# Designing a minibinder against Nodulation protein L

A proline sits in a loop of Nodulation protein L, its rigid, nonpolar ring next door to a charged arginine. What should a binder set against such a surface? Our candidate is a helical minibinder of 91 residues.

Target sequence: MAMSEKQKMLAGELYYPGDPEILADQAAAKAWMVRYNAALAASPDERRALLAERLASAGAGAVIRPPFHCDYGYNIHLGKGAFLNFNCVILDVVEVHIGAGAQIGPAVQLYTADHPRDPEARRSGVEFGRPIHIGRNVWVGGGAIILPGVTVGDDAVIGAGSVVTRDVPAGATVVGNPARIR

Starting binder: SVSLKGLTLAQAYRVLRREWRRQSGQNPDADDNPEDREVNQILAATKMAISKAPRGDAKAARFRELLLAMYAATTADEALAYIRQMEELLR

Folding the sequences together gives this model.
Amino acid sequence: MAMSEKQKMLAGELYYPGDPEILADQAAAKAWMVRYNAALAASPDERRALLAERLASAGAGAVIRPPFHCDYGYNIHLGKGAFLNFNCVILDVVEVHIGAGAQIGPAVQLYTADHPRDPEARRSGVEFGRPIHIGRNVWVGGGAIILPGVTVGDDAVIGAGSVVTRDVPAGATVVGNPARIR
Amino acid sequence: SVSLKGLTLAQAYRVLRREWRRQSGQNPDADDNPEDREVNQILAATKMAISKAPRGDAKAARFRELLLAMYAATTADEALAYIRQMEELLR
């Protein structure tokens, strides 16, 4: 039958974010974030239980230090031992994958949300998402921004404050805005 | 077949991973190891393939069709059948 706006969103199609089902998911994510961000002094097991409640998956030993903000939570996949430092933001309209052992610096921003380039389409309110993949053992310096659709290869290093607009090859170090191989 | 109705997306993913393991001859109760999360990896790779494809790409259109069908599925067996087709197409 007719596809829901949430089904379109999850499939990477154009969708209306004002849809009541999507708004309800955002409200649930906000309620979850209030609980998660209140848990800074809670045990690591308590915080992991909260991650398991909301995230698509979280491997053993995965850590997000509060405060943490996301659009939905349920499109975020954390590998074993992945670590996100304070103040990270993940706009997870579609999948954000963070590989095993990845070290994500404070205030890193991962954007899967995107907007049509055509002004009329954008004026209509439709949006779409492109996924982000961060490989195993990647180090992302604090304050970096990773744009929609980017793949960061295993073992890569992203310099602090970089704006990553393109895929990063495995093992490469990139710096700057826009980030370039060093 | 296990129903997906009424589940949160996180709950649905856990059901799908458990059933994938069972159908693959693995321990369905194994710890949730991200390196062994074939369901999640297939879905992410499919969406990445769509994202990187040029406009009008036939393979991306097929991926999109499979994703939409999978998200509309109401049982684990139905959803996993689409995921296995995505896996084949990713080869």

That proline is the target's Pro131, and it faces the binder's second helix. A script chooses the replacements, making each variant from the running best. All structures and outcomes are computed rather than measured, so every verdict on binding is a prediction drawn from a modelled interface.

## 1. Y13K and K47A

Binder Tyr13, in helix 1, rests against target Ala56. Binder Lys47, in helix 2, forms a salt bridge with target Glu95 and a hydrogen bond to the backbone of target Leu10. What happens when a lysine appears on one helix and disappears from the other?

Result: Computed binding goes up, and both replacements enter the running best. Lys13 takes over the salt bridge with Glu95 and hydrogen-bonds to the backbone of target Tyr74, while Ala47 settles against target Pro131. Helix 1 may offer a better approach to the glutamate, but neither replacement can be credited alone.

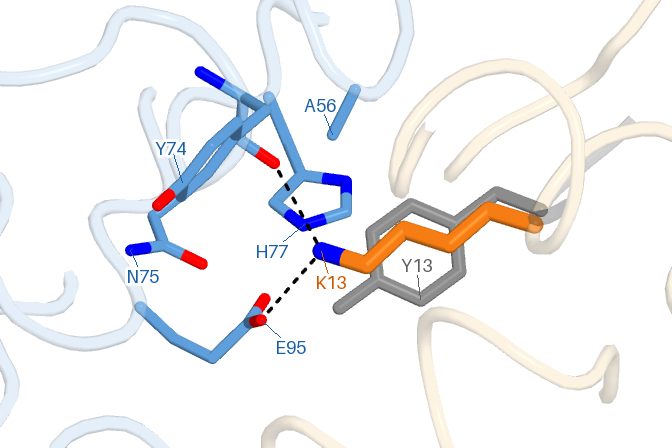
Y13K near target Ala56, Tyr74 and Glu95, with the old side chain in gray, the new one in orange and target residues in blue. In every panel, a dashed line is a polar contact in that particular model; the description keeps to bonds found in a majority of the models.

## 2. L9Y and Y71F

Binder Leu9, in helix 1, lies against target Leu10 and Tyr74, and binder Tyr71 meets the same leucine from helix 3. How does this patch respond to a ring added at one position and a hydroxyl removed at the other?

Result: The variant comes out far behind in the prediction. It has no reliable placement on the target, so its contacts cannot be read. Tyrosine may crowd the space that Leu9 fills, although either replacement could contribute.

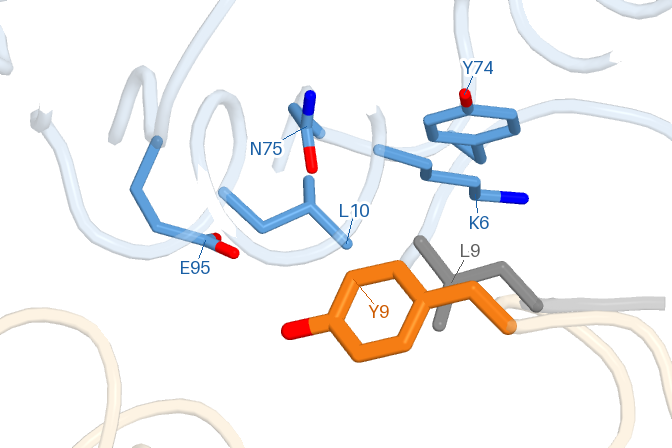
L9Y, shown with target Leu10, Tyr74 and Asn75.

## 3. L9S and Y71I

Take the same binder pair, Leu9 and Tyr71, both touching target Leu10. What if both side chains shrink?

Result: Computed binding goes down sharply, and again the binder's position is uncertain. Serine offers little nonpolar surface, and isoleucine lacks tyrosine's reach, so a plausible inference is that Leu10 loses its hydrophobic cover.

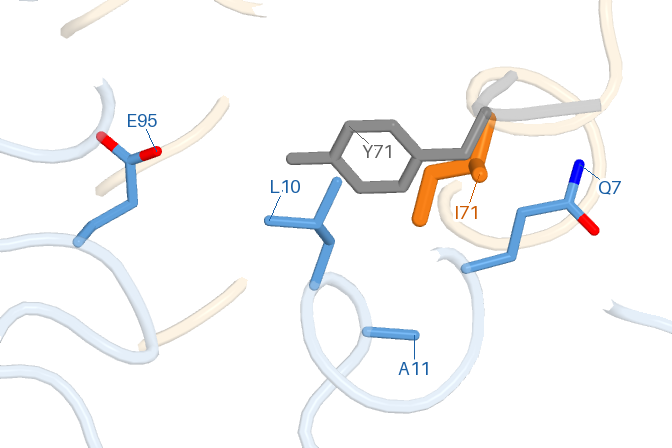
Y71I beside target Gln7, Leu10 and Ala11.

## 4. Y71F

Now binder Tyr71 changes by itself. Phenylalanine keeps the ring that meets target Leu10 and drops only the hydroxyl. Does that matter?

Result: This variant is expected to be a weaker binder, so tyrosine stays. Phe71 still touches Leu10, and the contacts do not explain the loss. The hydroxyl seems to contribute something, perhaps by suiting a partly exposed position.

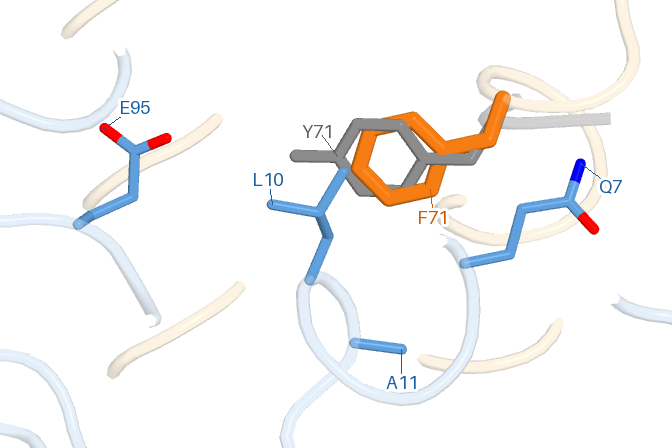
Y71F with target Gln7, Leu10, Ala11 and Glu95.

## 5. L68M

Binder Leu68, also in helix 3, contacts target Met3 and Ala11. What comes of trading its branched side chain for a longer, unbranched one?

Result: The modelled interface improves, and L68M is carried forward. Met68 keeps those neighbours and also reaches target Glu13. Its flexibility probably lets it follow the surface more closely while preserving the nonpolar contact.

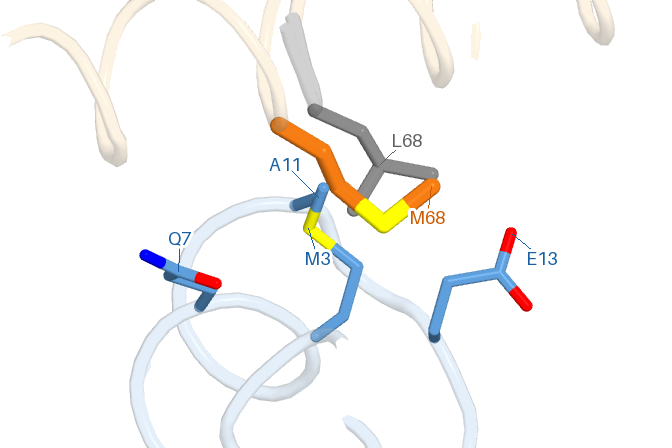
L68M among target Met3, Gln7, Ala11 and Glu13.

## 6. K13H and M48V

Binder Lys13 engages target Glu95 and the Tyr74 backbone, while binder Met48, in helix 2, leans on target Pro131 and Ile132. How do histidine and valine compare?

Result: The modelled interface deteriorates badly, and the running best stands. His13 rests on target Ala56, with neither the salt bridge nor the hydrogen bond, and Val48 only grazes target Pro131 and Thr151. Histidine is shorter than lysine and mostly neutral, and valine is shorter than methionine, so both may fail to reach their partners. Their shares of the loss cannot be separated.

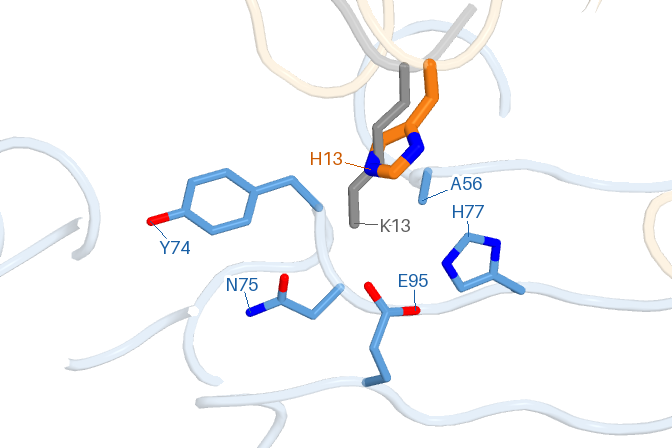
K13H near target Ala56, Tyr74 and Glu95.

## 7. S51N

Binder Ser51, in helix 2, sits against target Arg130 and Pro131. What does a somewhat larger polar side chain do here?

Result: Computed binding goes down, and serine remains. Asn51 keeps those contacts and adds a hydrogen bond to the backbone of target Gly149, but elsewhere binder Glu35 loses its salt bridge with target Arg136. The extra bulk may shift the whole binder, which would explain why a new bond brings no net gain.

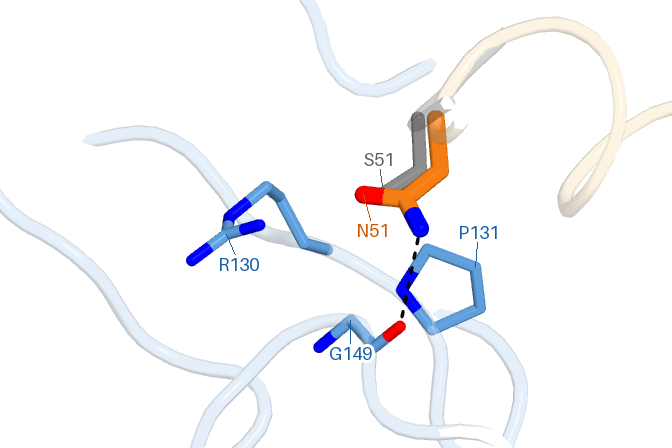
S51N alongside target Arg130, Pro131 and Gly149.

## 8. E35Q

Binder Glu35 reaches target Arg136 from a loop. Glutamine has nearly the same shape without the charge. How much is that salt bridge worth?

Result: Computed binding is essentially unchanged, and the running best keeps Glu35. Gln35 makes no lasting contact with the target, so the bridge appears to be worth little, as is common for charge pairs exposed to water. Its loss alone is therefore unlikely to explain the S51N outcome.

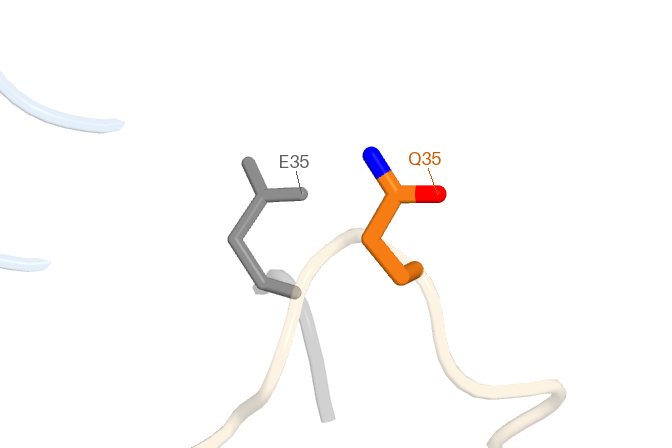
E35Q, with the old binder laid onto the new pose and no target residue close enough to draw.

## 9. L9Y and M48L

Binder Leu9 touches target Leu10 and Tyr74, and binder Met48 touches target Pro131 and Ile132. What follows when the first becomes aromatic and the second becomes branched?

Result: A much weaker binder is predicted, with no dependable arrangement of the complex. Both variants containing L9Y fare poorly, which casts suspicion on the ring. Each carries another replacement, however, and here leucine may fit less well than methionine.

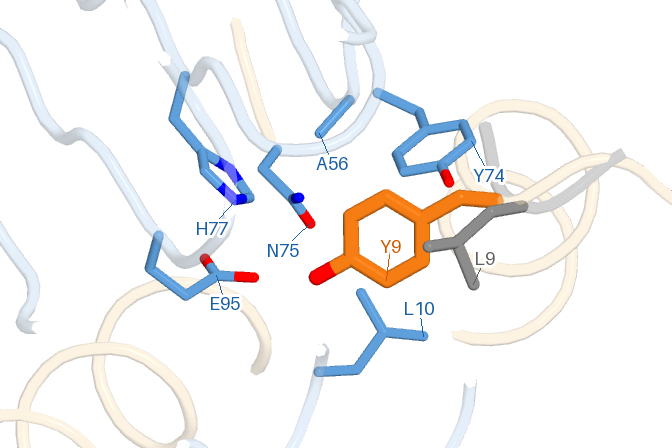
L9Y, with the variant laid onto the earlier design's pose, near target Leu10, Ala56 and Tyr74.

## 10. M48Y and Y71N

Binder Met48, against target Pro131 and Ile132, gains a ring, while binder Tyr71, against target Leu10, gives one up. Where does the exchange leave us?

Result: The variant falls far behind in the prediction, and its docking is too uncertain to interpret. Small, polar asparagine is probably a poor partner for Leu10, and tyrosine may be too rigid for the methionine's space.

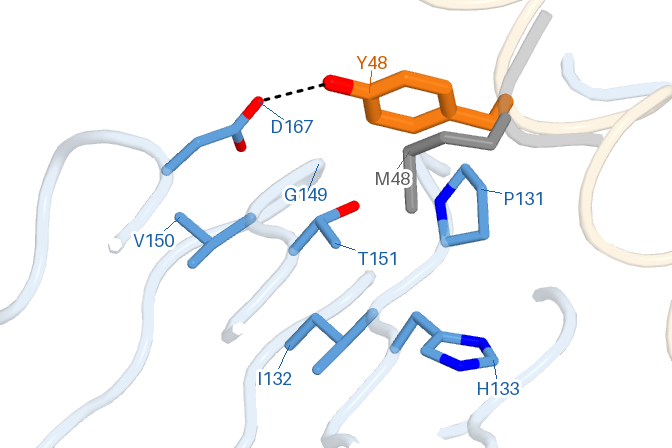
M48Y with target Pro131, Ile132, His133 and Thr151.

## 11. A47K and S51L

In the running best, binder Ala47 touches target Glu95 and Pro131. One helical turn along, binder Ser51 touches target Arg130 and Pro131. What if the original lysine returns and serine becomes leucine?

Result: Computed binding drops steeply, and no trustworthy pose emerges. Lys47 might now compete with binder Lys13 for Glu95, and leucine might be too bulky for position 51, in keeping with S51N. Neither replacement is kept.

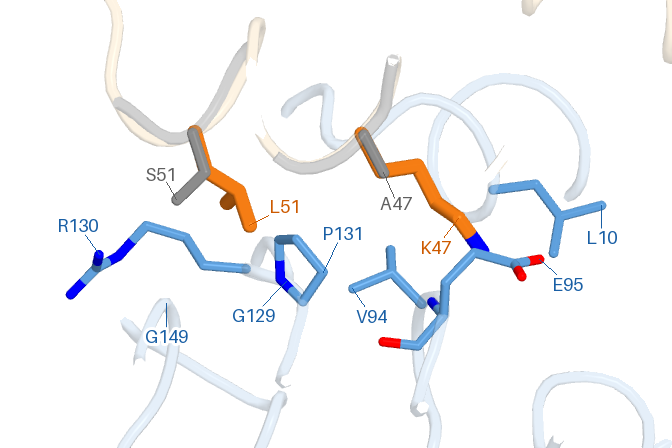
S51L and A47K, with the variant laid onto the earlier design's pose, near target Glu95, Arg130 and Pro131.

## 12. A47V and K52Y

Binder Lys52, in helix 2, forms a salt bridge with target Asp167 and hydrogen-bonds to the backbone of target Gly149. How does tyrosine fare there, together with valine in place of binder Ala47, beside target Glu95 and Pro131?

Result: The modelled interface deteriorates severely, leaving the binder without a convincing position. Tyrosine cannot supply the charge that pairs with Asp167, and valine is both bulkier than alanine and less suited to a helix. Either could account for the decline.

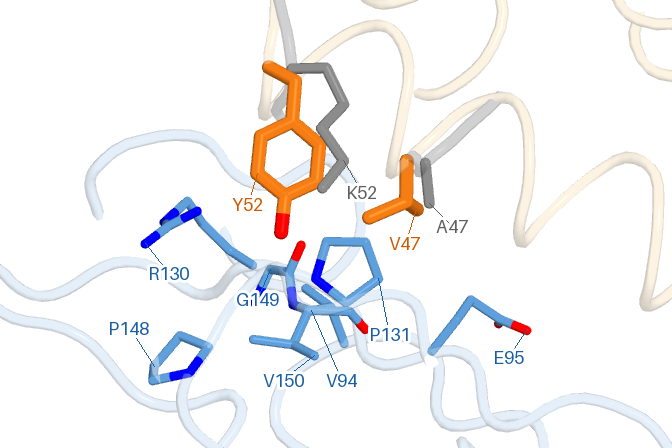
K52Y and A47V, with the variant laid onto the earlier design's pose, near target Glu95, Pro131 and Gly149.

## 13. N33D and E87R

Binder Asn33, in a loop, only brushes target Lys80, and binder Glu87, in helix 4, has no consistent contact with the target. What do changes of charge do at these positions?

Result: The variant comes out ahead in the prediction and becomes the running best. Asp33 lies against Lys80 and hydrogen-bonds to its backbone, while Arg87 still has no steady partner on the target. A negative side chain plausibly suits the lysine's neighbourhood, though no salt bridge appears. The contacts point toward N33D, but an indirect effect of E87R cannot be excluded.

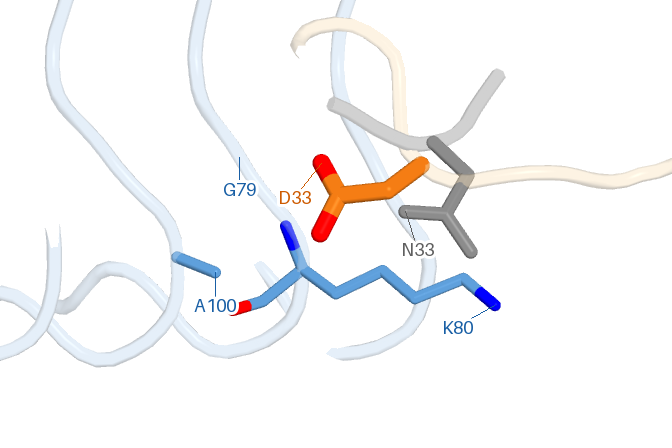
N33D next to target Gly79, Lys80 and Ala100.

## 14. S51R

Binder Ser51 now hydrogen-bonds to target Arg130 as well as touching Pro131. With both that arginine and the target's acidic Asp167 in the vicinity, what does a long, positive side chain bring?

Result: This variant is expected to be a far weaker binder. Arg51 still touches Arg130 and Pro131 and gains a salt bridge with Asp167 and a hydrogen bond to the backbone of target Gly149, but its charge sits close to that of Arg130. Meanwhile, binder Lys52 loses its own bond to Gly149, and binder Ala47 loses touch with target Glu95. Repulsion and displaced neighbours likely outweigh the gains.

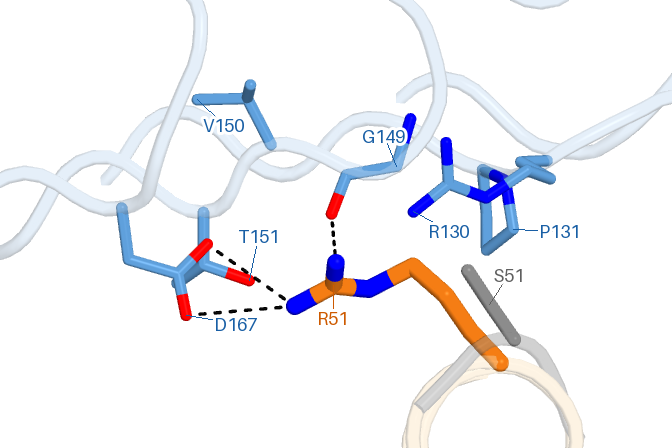
S51R among target Arg130, Pro131, Gly149 and Asp167.

## 15. S51P

Proline is compact and uncharged. How does it compare with binder Ser51, which hydrogen-bonds to target Arg130 and rests on Pro131?

Result: Computed binding goes down a long way, and the model cannot place the binder reliably. Proline lacks both serine's hydroxyl and the backbone NH that helps hold a helix together, so it probably gives up the bond to Arg130 and distorts helix 2. Serine stays.

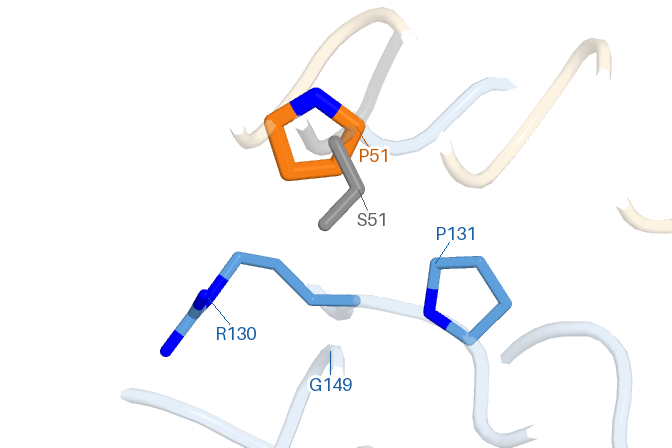
S51P facing target Arg130, Pro131 and Gly149.

## What this target wants

The overall best design is variant 13, which carries Y13K, N33D, K47A, L68M and E87R and comes out far ahead of the start in the prediction.

Final binder: SVSLKGLTLAQAKRVLRREWRRQSGQNPDADDDPEDREVNQILAATAMAISKAPRGDAKAARFRELLMAMYAATTADEALAYIRQMRELLR

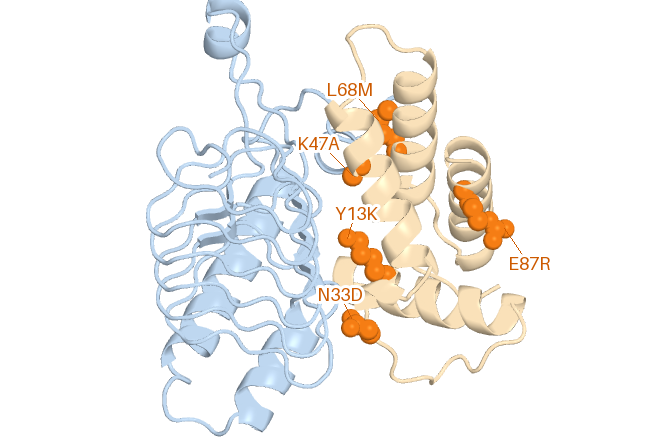
The whole final complex, with the target in pale blue, the binder in pale orange and the side chains that differ from the start as orange spheres.

The predictions favor nonpolar cover for the target's Met3, Leu10 and Ala11, supplied by binder Leu9, Leu67, Met68 and Tyr71. Single replacements support flexible methionine over leucine at 68, where it finally also reaches target Gln7 and Lys8, and tyrosine over phenylalanine at 71.

Around target Pro131, they favor a small binder Ala47, a long, pliable Met48 and a small, polar Ser51. They also favor binder lysines at 13 and 52, each pairing with a target acid, Glu95 or Asp167, while bonding to backbone. The evidence for positions 9, 13, 47, 48 and 52 comes only from paired replacements, as does that for binder Asp33 beside target Lys80. Binder Arg14, Arg17, Asn40 and Arg64 add polar contacts that remain untested, while the charge on binder Glu35 appears dispensable.

The predictions argue against larger side chains or proline at binder position 51, against disturbing the residues that cover target Leu10, and against adding a bond at the cost of like-charge repulsion or a neighbour's contacts.